Nanobody substitutions against a Nostocales RiboL-PSP-HEPN domain-containing protein

The target is a RiboL-PSP-HEPN domain-containing protein from Nostocales: MKHETDNATKTYLKLKMFELQGYDKFHQLRKLDYRPSNLGFGANVKTGDIVRFASRIRLAKSFRGIKVEGYSQETVSGYDAFFIVFLTHSALEQFLKINSLDSKTLCSLIATYNSEKVIQEFIKKDKEGKLYNFLYEKLQDKKLKAKLNECRNQKNTNVADLSASIRHIFAHGYLCAHTNGIYPKNVSSICTSISDFLLNFMDAEFSKKIEEFYKKLYMN

The starting nanobody, numbered sequentially along its chain, is: ELQLVESGGGLVQAGGSLTVSCAASGRSISGFTLGWSRQAPGKERELVAVISTGSDTKYADTVKGRFTISRDNAKNTLYLQMNSLKPEDTAMYYCAARLPGEADFAYWGQGTQVTVSG

This is the structural model for those sequences.
């Protein structure tokens, strides 16, 4: 047998480490003639939508930084933080699509995962509110601004509103790590907390659908 | 419409082997995902084996390594080979079918009794 075995095995193990939890079980069920709608995903969800979601999860989990010439490593770490949230939120958008979730339902679901701790970490690490003020000033969407303000006041524990705010500002080319006195270490901590929460949330919800289907299957 | 009739049940000694069969009529089984379920007295029905239209299989942990599901589309028949039988395998065994993309088995036989003594 010709062996790229060590490299292929290392690549497989590395990809499995970053893989969406329950993804291999999803493929096993597909081989048994089940479709995404049978597994609790939205009625129009196709296998390709699940594959794209898994790909975005893998990318977010495996991201290890950018290369940017002319910037300090401290400044680059701030950009890395915004990139990981951007990638995580991209996965969340696919998560909403495959589950046909609206924002109200997402908010309720996130709240069941102790999301208030992420909001508390955001507030604690955002010294003098500098990141919040920057996001709030630059956001133009009044609904999202209001939701961000409610996060600041601990009346909204929807972590997805934090990631949406950061993704929006990042997508429009505003960078806050070095121009507003914000410490990249604190930005990194905040963004890591947001990303870890959302990735774990999506893993848990995806895995739950797979396990609930197995339970339903055996009860028939 | 698809109709399923099980046969081959009976009394067998612990450690023994038995094959149950499911004869289908009315439609070809080639387009169906097939399975075997069992129900012991006082217990809920348990799906023990599934075989897809492409012959991929899945087994309950309680029977893995001992039971083998197979299909013969030309004979319109589903089989369950049961080896190393245990008293806990005593149950009514039901043949079942579903269309791909449906979550639930919609077609069921009347069952065949398997009793494992000893």

All structures and changes in binding described here are computational predictions that no measurement has confirmed.

The first design makes the substitution S52Y in the binder's CDR2, where serine hydrogen-bonds to the backbone of target K31 and rests against target L32. Set against the starting nanobody, the variant is predicted to be a far weaker binder. It cannot be placed reliably on the target, so its contacts are unknown, but tyrosine is probably too large for this space. The starting nanobody remains the current lead.

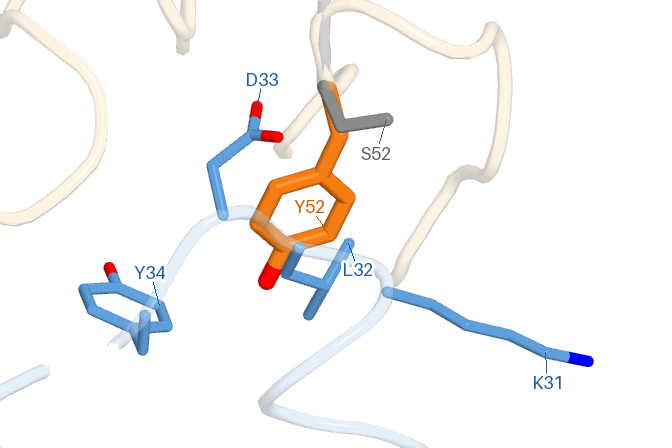
S52Y is laid onto the earlier design's pose, with the old side chain gray, the new one orange, and target K31, L32, D33 and Y34 blue. The close-ups each come from a single predicted structure, whose polar contacts are dashed; the description keeps to bonds found in a majority of the models.

T33H replaces a CDR1 threonine that hydrogen-bonds to target D33. The change greatly decreases predicted affinity and is dropped. No dependable binding arrangement emerges, perhaps because a bulky ring cannot reproduce the short reach of threonine's hydroxyl.

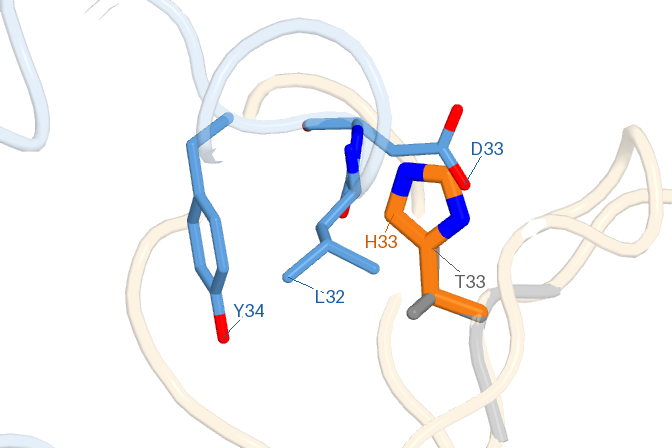
T33H is laid onto the earlier design's pose beside target L32, D33 and Y34.

In CDR3, G101N alters a glycine whose backbone hydrogen-bonds to target N38 and to the backbone of target D33. On this prediction, G101N would make binding weaker, so glycine stays. The variant's position on the target is uncertain. Glycine allows close approaches and unusual backbone angles, and a side chain may interfere with either.

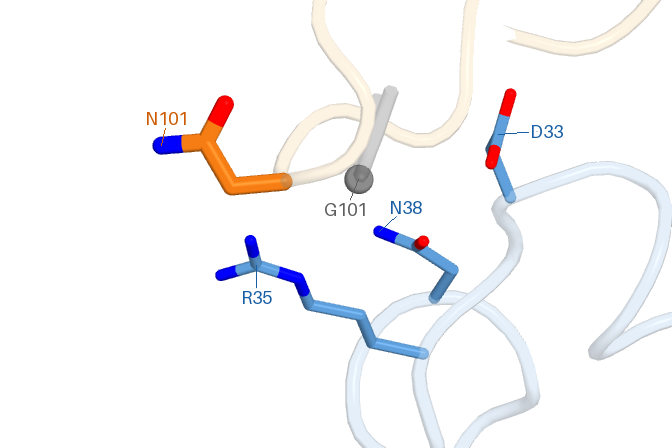
G101N is shown with target D33, R35 and N38.

D56S changes a CDR2 aspartate that lies against target K31. Under this substitution, modelled binding is essentially unaffected, and the current lead stands. Serine still touches K31, which suggests that the negative charge contributes little here.

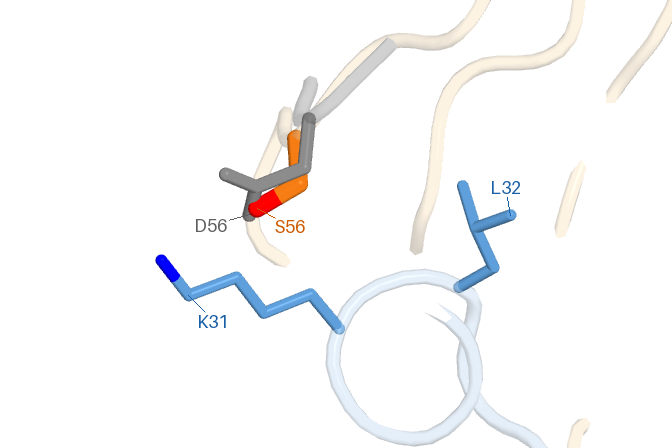
D56S is shown with target K31 and L32.

A106V enlarges a CDR3 alanine that has no consistent contact with the target. Relative to the current lead, it gives a predicted equivalent binder and is not kept. Valine does not engage the target either, which probably explains the result.

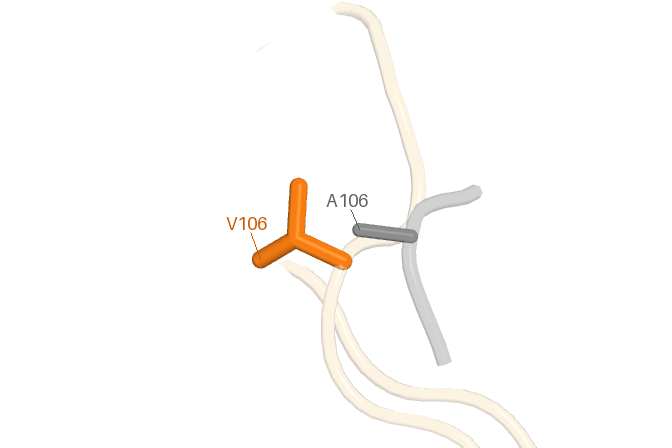
A106V is shown with no target residue close enough to draw.

D104W puts tryptophan in place of a CDR3 aspartate that hydrogen-bonds to target N220. Per the model, it probably impairs recognition of the target, and aspartate is retained. The complex is too uncertain to read contacts from, so the lost hydrogen bond and the added bulk are both possible causes.

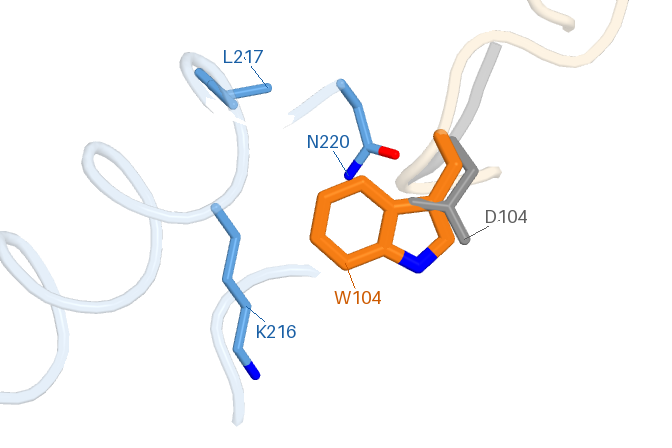
D104W is shown with target K216, L217 and N220.

A103S adds a hydroxyl to a CDR3 alanine that sits against target N38. The variant is computed to bind about as well as the current lead and is not adopted. Serine forms a hydrogen bond to N38. Such a bond may bring little net gain, because both partners give up bonds to water to make it.

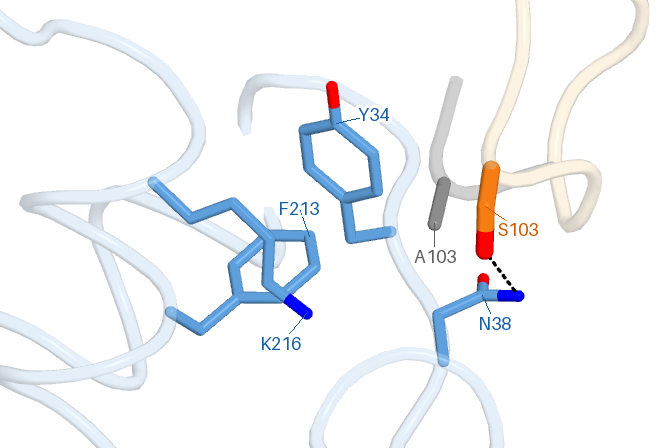
A103S is shown with target Y34, N38, F213 and K216.

T33M returns to the CDR1 threonine that hydrogen-bonds to target D33. This change decreases predicted affinity and is discarded. The variant has no well-defined placement. Methionine and histidine both lack the hydroxyl and take up more room, so the position appears to suit a small hydrogen-bond donor.

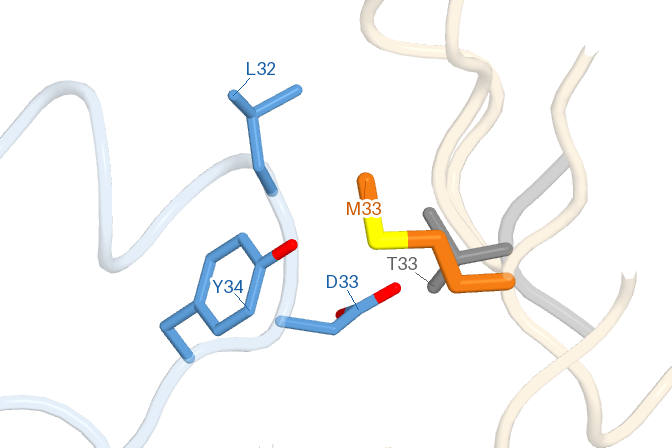
T33M is shown with target L32, D33 and Y34.

P100L replaces a CDR3 proline in contact with target D33. On this prediction, binding would be about the same, so the current lead is unchanged. Leucine still touches D33, but the backbone hydrogen bond between binder G101 and D33 is lost. Whatever leucine offers may be offset by this disturbance next door.

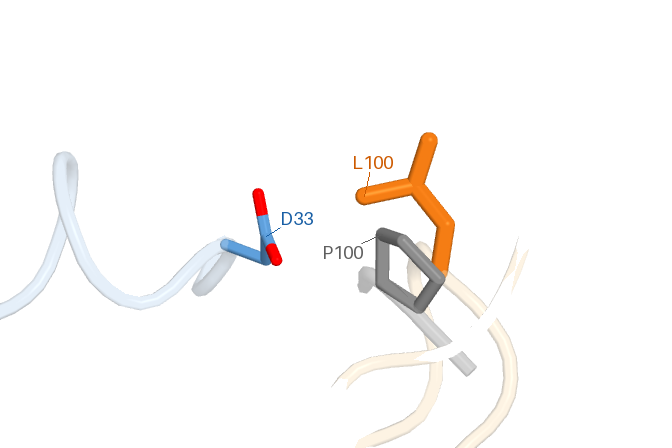
P100L is shown with target D33.

K58V shortens a CDR2 lysine that lies along target L32 and Y214. Under K58V, predicted binding is essentially unaffected, and valine is not carried forward. It reaches L32 but not Y214, and binder T53 loses its packing against target D33. Removing a charge near nonpolar residues may roughly balance the lost contact.

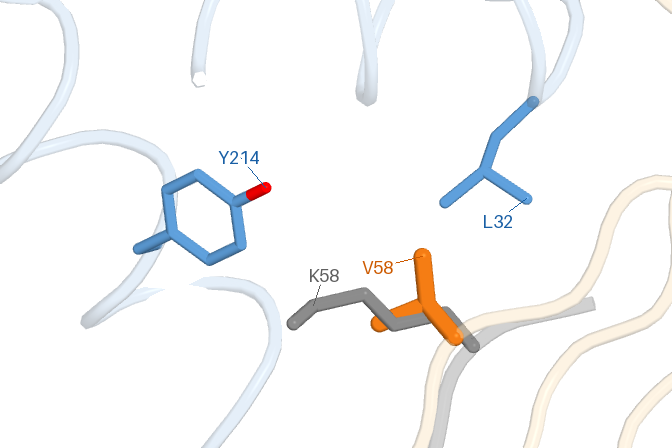
K58V is shown with target L32 and Y214.

G101H revisits the CDR3 glycine whose backbone bonds to target D33 and N38. Relative to the current lead, the design is predicted to be a poorer binder and is set aside. As with asparagine, no trustworthy complex is obtained. The shared outcome suggests that this part of the loop has little tolerance for a side chain.

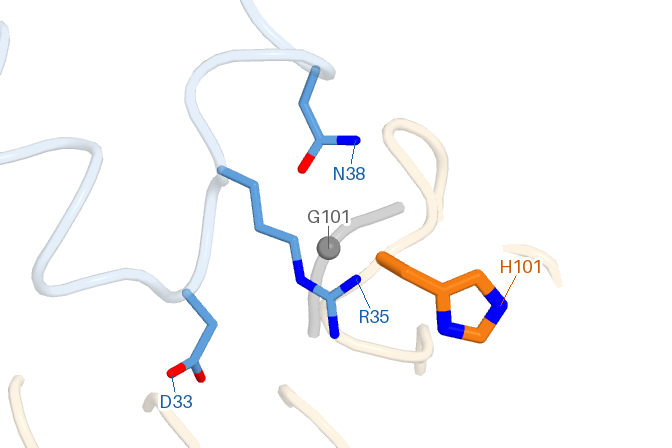
G101H is shown with target D33, R35 and N38.

P100A trims the CDR3 proline that rests on target D33. Per the model, it probably enhances recognition of the target, and this design becomes the current lead. Alanine keeps the contact with D33 and, unlike leucine, preserves the backbone bond from binder G101. The contacts alone do not explain the gain over proline. Removing the ring may relax the loop, a benefit that appears only if the replacement is small.

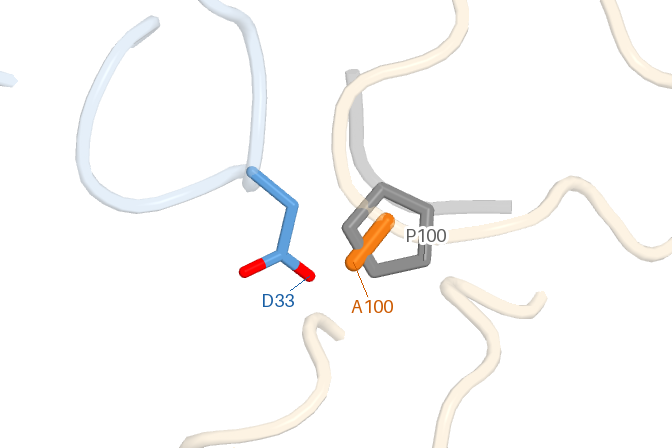
P100A is shown with target D33.

With P100A in place, Y59A removes the ring of a CDR2 tyrosine that only grazes target Y218. Set against the current lead, the variant is expected to be an equivalent binder, and tyrosine stays. Alanine makes no lasting contact with the target, so the glancing touch probably contributes little.

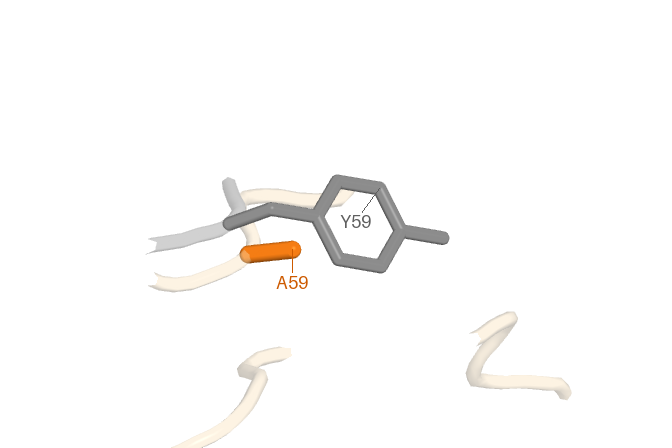
Y59A is shown with no target residue close enough to draw.

K58L replaces the CDR2 lysine, which in the current lead touches target L32 and hydrogen-bonds to target Y218. The change greatly increases predicted affinity, and the design becomes the current lead. Leucine nestles among target L32, Y214, L217 and Y218. The binder's framework also gains contacts: S37 hydrogen-bonds to the backbone of target N220, R45 leans on N220, and L47 forms a backbone-to-backbone hydrogen bond with target Y218. Leucine probably fills a hydrophobic patch that valine is too short to span and charged lysine suits less well, letting the end of the target chain settle against the framework.

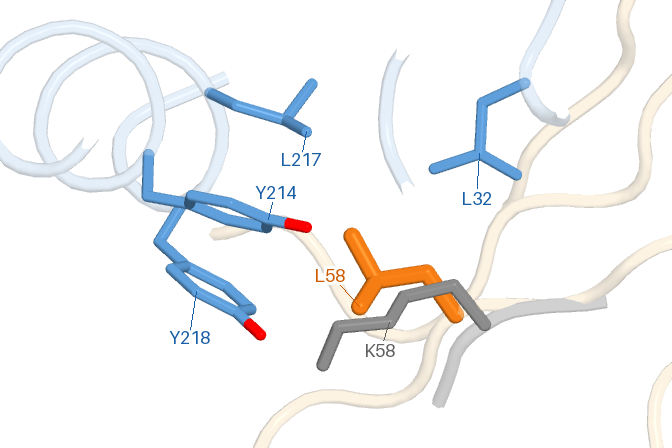
K58L is shown with target L32, Y214, L217 and Y218.

On the P100A/K58L background, D56R reverses the charge of the CDR2 aspartate beside target K31. On this prediction, it would make binding weaker, so it is not kept. Arginine still touches K31 but brings a positive charge close to the lysine's own, and binder R45 loses contact with target N220. Since neutral serine is tolerated here, repulsion is a likelier cause than the loss of the negative charge.

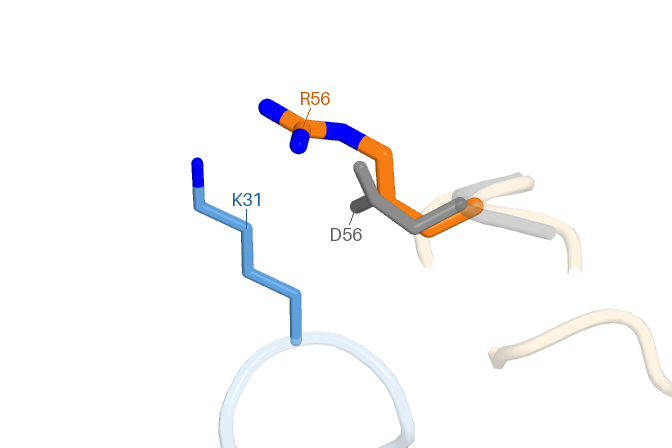
D56R is shown with target K31.

The best design overall is K58L/P100A, which has a confidently modelled interface and is predicted to bind far better than the starting nanobody: ELQLVESGGGLVQAGGSLTVSCAASGRSISGFTLGWSRQAPGKERELVAVISTGSDTLYADTVKGRFTISRDNAKNTLYLQMNSLKPEDTAMYYCAARLAGEADFAYWGQGTQVTVSG

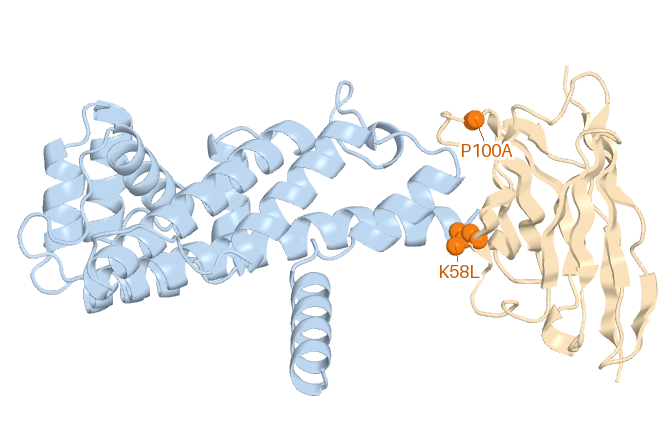
The final complex is shown with the target pale blue, the binder pale orange, and the side chains changed by K58L/P100A as orange spheres.

The predictions favor a binder that engages two neighboring features of this target. One is the hydrophobic patch of target L32, Y214, L217 and Y218, best met by a nonpolar side chain with leucine's reach at binder position 58. Framework L47 adds packing and backbone bonds there, while binder S37 and R45 hold target N220.

The other is the stretch around target D33, which favors small residues and close hydrogen bonds. That means the hydroxyl-bearing T33, S52 and T53 on the binder, alanine at position 100 and glycine at 101. Binder R98 also bonds to target Y34 and the backbone of L32, although neither it nor T53 is tested by substitution.

The predictions disfavor bulky residues at binder positions 33 and 52, side chains at 101, tryptophan at 104, and a positive charge at 56 facing target K31. Serine at 56 or 103, alanine at 59 and valine at 106 are tolerated but bring no predicted gain.